Student: The target is a glutaredoxin from unclassified Candidatus Methanoperedenaceae.

Target sequence: MVSVKLYSAQSCPFCAMARNFFKGAGVEFEDIDMSKDPDAAEEMVRKSGKMLIPQIEIGDTIIVGFDEEAIKRELGIDV

Starting nanobody, numbered sequentially along the chain: QVQLVETGGGLVQAGGSLRLSCAASGNIASIDIMGWYRQAPGKQRELVAAITSSGKTRYADSVQGRFTISRDNAKNAVYLQMNSLTPEDTAVYFCNAFVRVDPNIQAMAMYWGQGTQVTVSS

Tutor: Every structure and binding outcome here comes from computation rather than experiment.

Student: The first round is Q106N, in the binder's CDR3. Gln106 rests against target Phe14 and Phe66, with a backbone-to-backbone hydrogen bond to Phe66. What happens?

Tutor: Predicted affinity stays about level, so the parent sequence, the best so far, keeps glutamine. Asn106 preserves those contacts and adds a hydrogen bond to the Phe66 backbone, with no evident benefit.

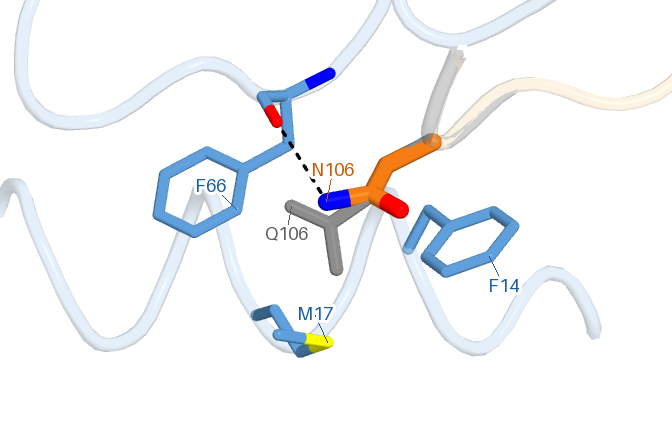
Q106N is shown with the old side chain in gray, the new one in orange, and target Phe14, Met17 and Phe66 in blue. Each close-up shows one of several predicted models, with close polar atoms joined by dashes; the description keeps to bonds found in a majority of the models.

Student: Next come V101G and M108W, both in CDR3. Val101 grazes target Leu52, while Met108 lies against Pro13 and Phe14 and pairs its backbone with that of Ile53.

Tutor: The pair comes out far behind in the prediction and is dropped. The model finds no reliable placement for the binder, so new contacts cannot be described. Glycine may loosen the loop, or tryptophan may be too bulky, but their effects cannot be separated.

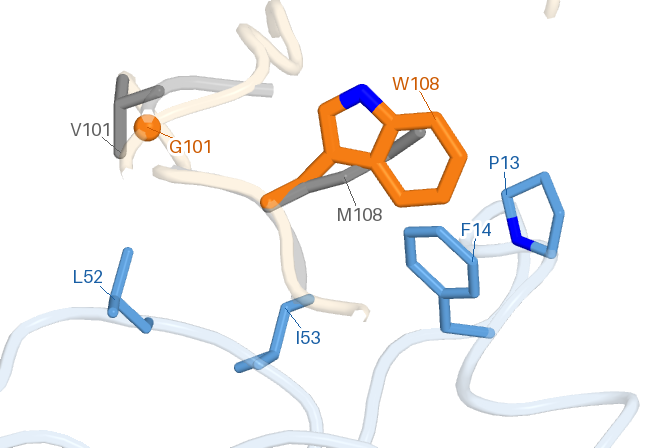
V101G and M108W are shown with target Pro13, Phe14, Leu52 and Ile53.

Student: What about R58K in CDR2? Arg58 hydrogen-bonds to the backbone of target Gln10.

Tutor: The swap is computed to be neutral, and arginine stays. Lys58 only brushes Gln10, which suggests that the lost hydrogen bond contributes little.

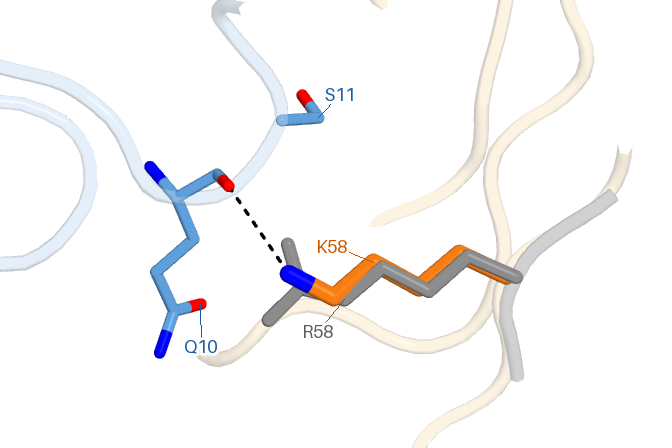
R58K is shown beside target Gln10 and Ser11.

Student: M108Y changes the CDR3 methionine that meets target Pro13, Phe14 and the Ile53 backbone. How does it fare?

Tutor: Predicted affinity rises, and M108Y enters the parent sequence. Tyr108 keeps those contacts and also reaches target Cys12, although binder Ala107 loses its contact with target Leu52. A flat ring probably fits the proline and phenylalanine surfaces better than a flexible methionine does.

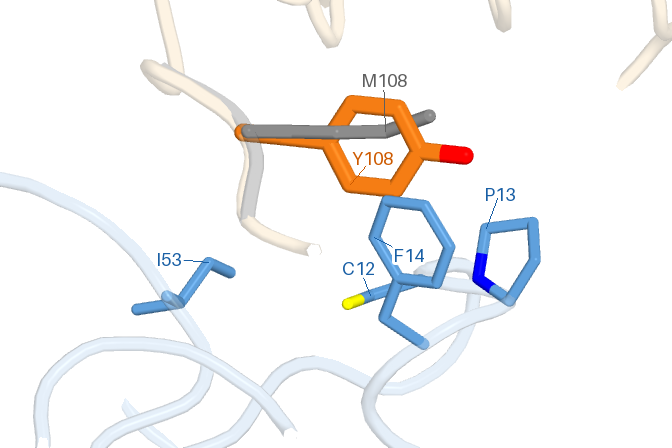
M108Y is shown with target Cys12, Pro13, Phe14 and Ile53.

Student: And K56I, in CDR2? Lys56 makes no consistent contact with the target.

Tutor: The prediction hardly moves, so lysine remains. Ile56 has no lasting contact either, and a hydrophobic side chain presumably gains nothing without a surface to cover.

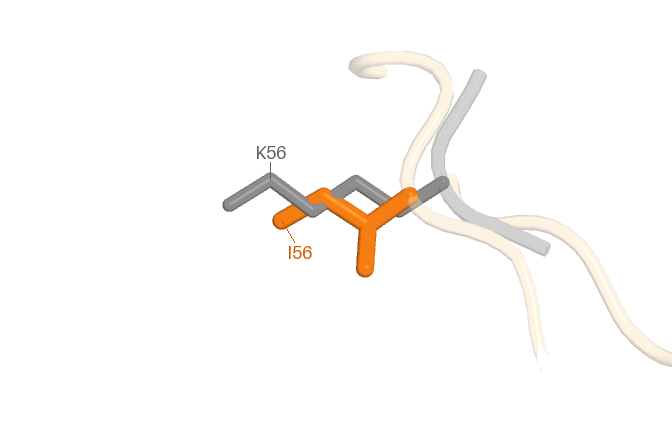
K56I is shown with no target residue near enough to draw.

Student: This round combines F98L and A109R in CDR3. Phe98 sits against target Ala9, Ser11, Cys12 and Ile53, and Ala109 lightly touches target Met51 and Leu52.

Tutor: Together they are predicted to improve binding, and both join the parent sequence. Leu98 contacts just Ser11 and Cys12, while Arg109 still only skims Met51 and Leu52. Leucine may fit more comfortably, but the contacts do not explain the gain, and neither swap can take the credit alone.

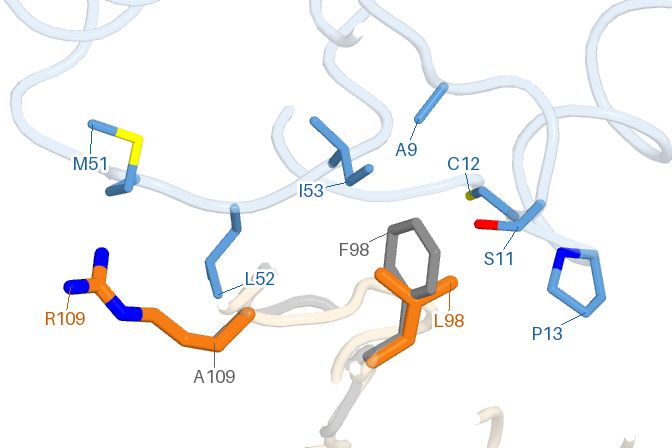
F98L and A109R are shown with target Ala9, Ser11, Cys12, Pro13, Met51, Leu52 and Ile53.

Student: What does L98V do to that CDR3 position, where leucine meets target Ser11 and Cys12?

Tutor: It is computed to be unfavorable, so leucine stays. Val98 has only a glancing contact with Ser11 and loses Cys12. Binder Arg45 gains a hydrogen bond to the target's Ser35 backbone, which evidently does not compensate. Valine is shorter and branches next to the backbone, so it probably cannot reach the surface as leucine does.

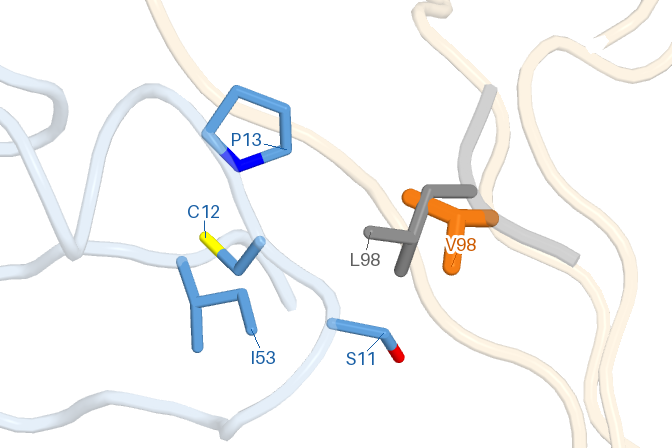
L98V is shown with target Ser11, Cys12, Pro13 and Ile53.

Student: N96D sits at the base of CDR3, where Asn96 hydrogen-bonds to target Ser11. Does the charge matter?

Tutor: By the model, the design is about as likely to bind as before, and asparagine is retained. Asp96 keeps the Ser11 bond, and binder Tyr37 gains one to the backbone of target Gln10. Both amide and carboxylate can accept a hydrogen bond from serine, which may explain the tolerance.

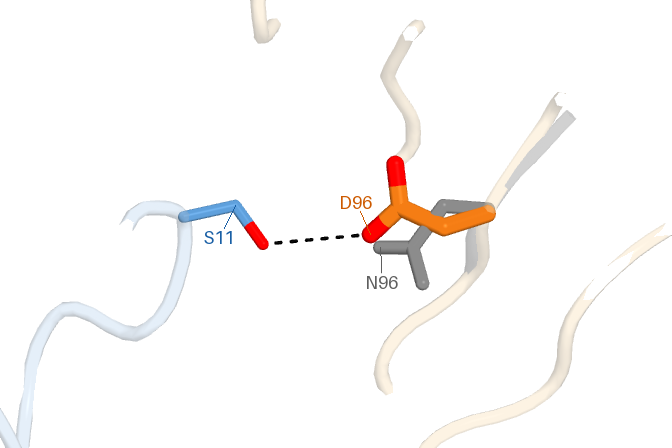
N96D is shown next to target Ser11.

Student: Then comes Q106V, at the CDR3 glutamine that lies against target Phe14 and Phe66 and bonds to the Phe66 backbone.

Tutor: It comes out level in the prediction and is not carried forward. Val106 holds the same contacts, and binder Ile105 now meets target Leu52 and Val64. A bond between backbones needs no particular side chain, which is probably why valine can stand in.

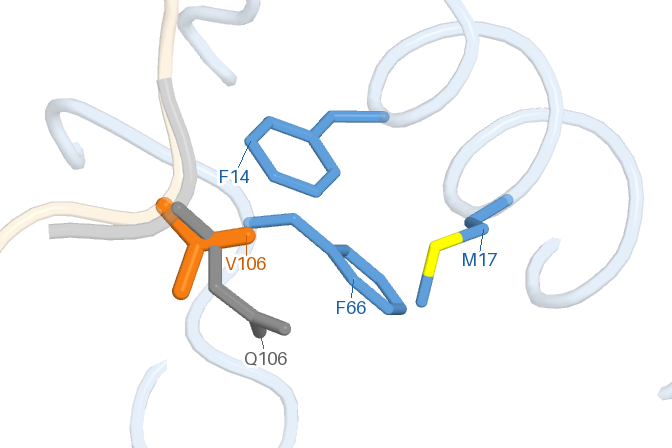
Q106V is shown with target Phe14, Met17 and Phe66.

Student: How about I33M with L98I? Ile33, in CDR1, touches target Pro13, and Leu98, in CDR3, touches target Ser11 and Cys12.

Tutor: Predicted affinity falls sharply, and neither swap is kept. Met33 reaches Ser11 as well as Pro13, but Ile98 makes only faint contact with Ser11, Cys12 and Pro13. Isoleucine branches next to the backbone, like valine, so that shape may suit position 98 poorly. The longer methionine could also be responsible.

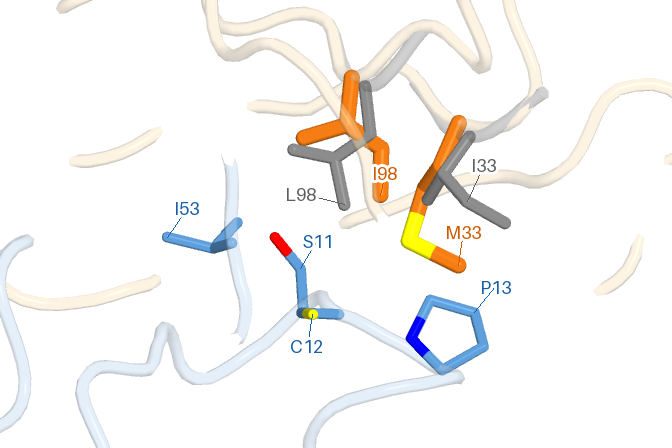
I33M and L98I are shown with target Ser11, Cys12, Pro13 and Ile53.

Student: R100K changes a CDR3 arginine that leans on target Phe14. What follows?

Tutor: Computed binding is essentially unchanged, and the parent sequence keeps arginine. Lys100 also lies against Phe14. Both side chains are long and positively charged, so either plausibly suits the aromatic ring.

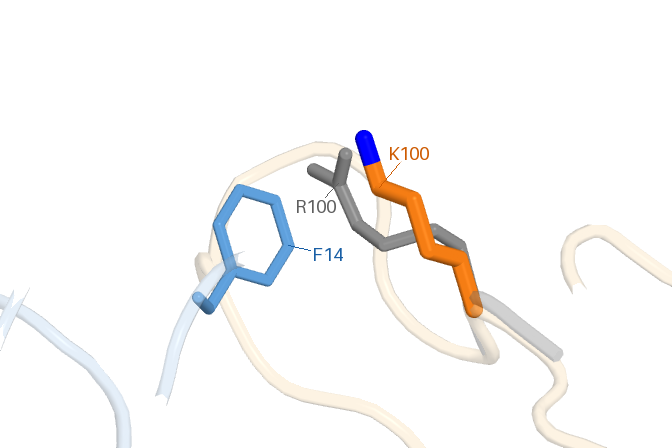
R100K is shown beside target Phe14.

Student: Now Y108H, in CDR3. Tyr108 covers target Cys12, Pro13 and Phe14 and shares a backbone hydrogen bond with Ile53.

Tutor: The two are roughly tied in the prediction, so tyrosine stays. His108 keeps Pro13, Phe14 and the backbone bond but gives up Cys12. This suggests that a ring against Pro13 and Phe14 matters more than the Cys12 contact or tyrosine's hydroxyl.

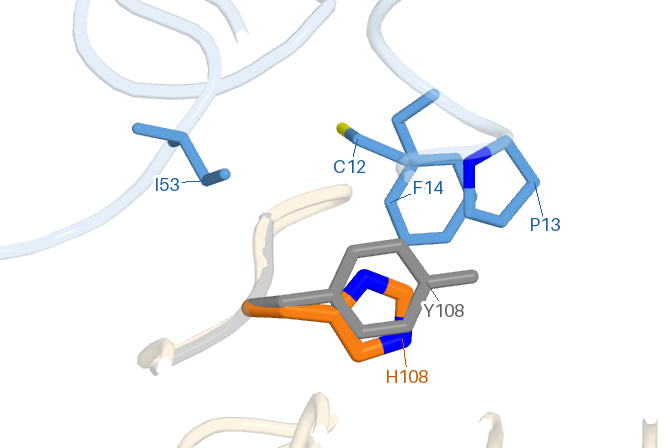
Y108H is shown with target Cys12, Pro13, Phe14 and Ile53.

Student: What if Q106V and Y108V come together in CDR3? Gln106 contacts target Phe14 and Phe66, and Tyr108 spans Cys12, Pro13 and Phe14 while bonding to Ile53.

Tutor: That design is less likely to bind, by the model, and is set aside. Val106 keeps its position's contacts, and binder Ile105 meets target Val64. Val108 touches Phe14 and Ile53 and retains the backbone bond, but loses Cys12 and Pro13. Since Q106V alone is neutral in the same parent sequence, Y108V is the likely cause, perhaps because valine leaves Pro13 less covered.

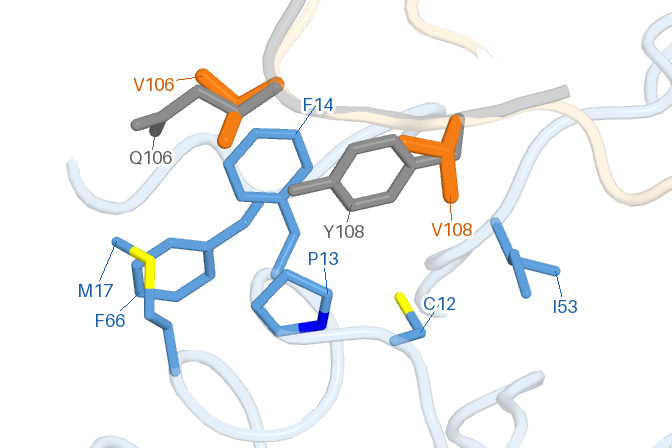
Q106V and Y108V are shown with target Cys12, Pro13, Phe14, Met17, Ile53 and Phe66.

Student: And R109K? This CDR3 arginine just brushes target Met51 and Leu52.

Tutor: Predicted affinity holds steady, and arginine remains. Lys109 makes the same marginal contacts, so nothing here seems to depend on arginine's particular shape.

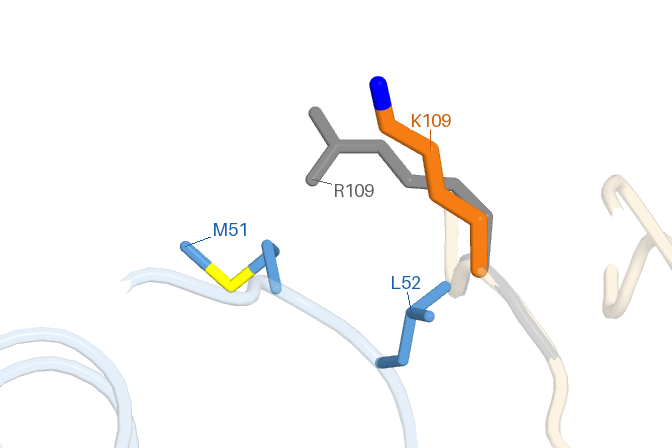
R109K is shown with target Met51 and Leu52.

Student: The next round pairs A107F with M110V in CDR3. In the current parent sequence, Ala107 touches target Leu52, and Met110 rests on target Ala9 and Ile53.

Tutor: The combination is predicted to impair binding severely and is discarded. Phe107 reaches Val64 as well as Leu52. Val110 keeps Ile53 and forms a backbone hydrogen bond with target Met51, but loses Ala9. Binder Arg109 settles against Leu52, while binder Leu98 loses target Ser11. Extra bulk at 107 or shorter reach at 110 may shift the loop, and either swap could be at fault.

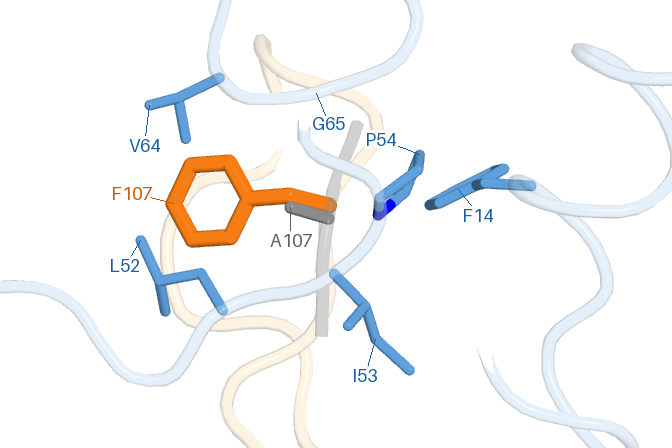
A107F is shown with target Phe14, Leu52, Ile53, Pro54, Val64 and Gly65.

Student: What about I33V, at the CDR1 isoleucine that meets target Pro13?

Tutor: It comes out ahead in the prediction and becomes part of the parent sequence. Val33 still sits against Pro13, while binder Leu98 loses its contact with target Ser11. A smaller side chain may ease crowding near the proline, though the contacts alone do not explain the gain.

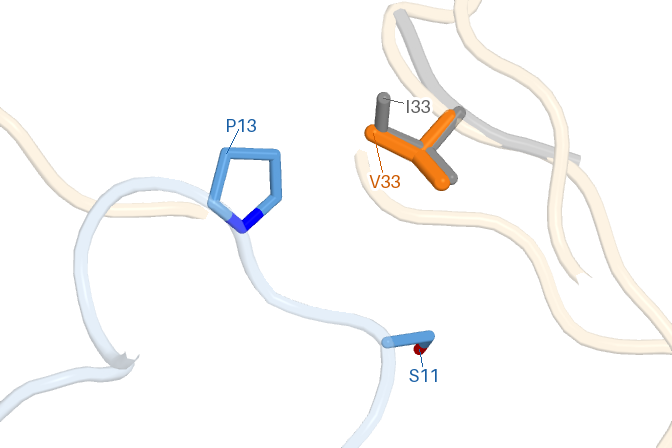
I33V is shown with target Ser11 and Pro13.

Student: How does Q106N fare in this parent sequence? Gln106, in CDR3, still touches target Phe14 and Phe66 and bonds to the Phe66 backbone.

Tutor: It makes no appreciable difference to predicted binding, so glutamine stays. Asn106 again preserves the contacts and adds a hydrogen bond to the Phe66 backbone. That bond may merely replace one with water.

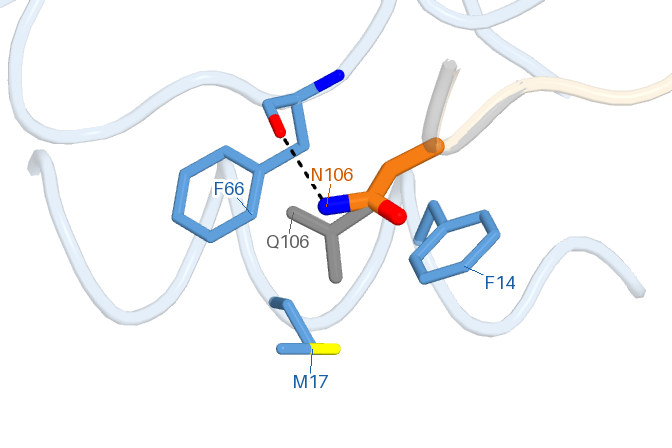
Q106N is shown near target Phe14, Met17 and Phe66.

Student: Which design is best overall?

Tutor: The one carrying I33V, F98L, M108Y and A109R. It comes out far ahead of the start in the prediction, and its interface is modelled with confidence.

Final sequence: QVQLVETGGGLVQAGGSLRLSCAASGNIASIDVMGWYRQAPGKQRELVAAITSSGKTRYADSVQGRFTISRDNAKNAVYLQMNSLTPEDTAVYFCNALVRVDPNIQAYRMYWGQGTQVTVSS

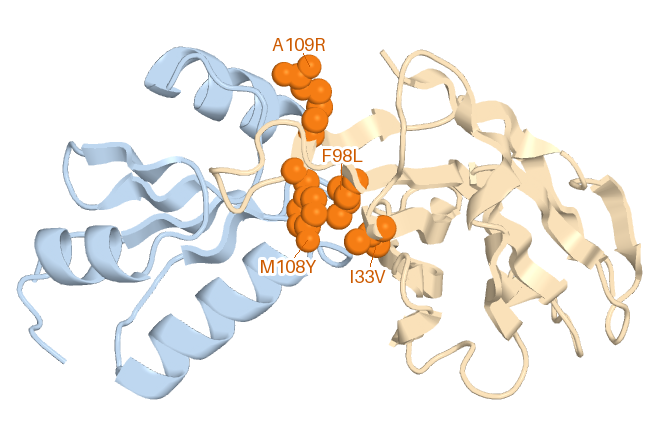
The whole final complex is shown with the target in pale blue, the binder in pale orange, and side chains that differ from the start as orange spheres.

Student: So what does this target want from a binder?

Tutor: The predictions favor a close fit around target Ser11, Cys12, Pro13 and Phe14. On the binder, that means a ring such as tyrosine or histidine at 108, a compact valine at 33, and leucine at 98, whose gain comes jointly with Arg109. Arginine or lysine serves at 100 and 109. Backbone hydrogen bonds join binder 108 to target Ile53 and binder 106 to target Phe66, and 106 accepts glutamine, asparagine or valine.

Around that core, the binder's nonpolar Ile105, Ala107 and Met110 cover target Val64, Leu52, Ala9 and Ile53. Binder Tyr37 and Asn96 hydrogen-bond to target Ser11, and framework residues Gln44, Arg45, Leu47 and Trp112 meet the target loops carrying Gln10, Ser35 and Lys36, though no swap tests the framework.

The predictions argue against valine at 98 and probably at 108. They strongly disfavor V101G with M108W, I33M with L98I, and A107F with M110V, each judged only as a pair. Overall, they appear to favor side chains of fitting size and shape over extra contacts or hydrogen bonds.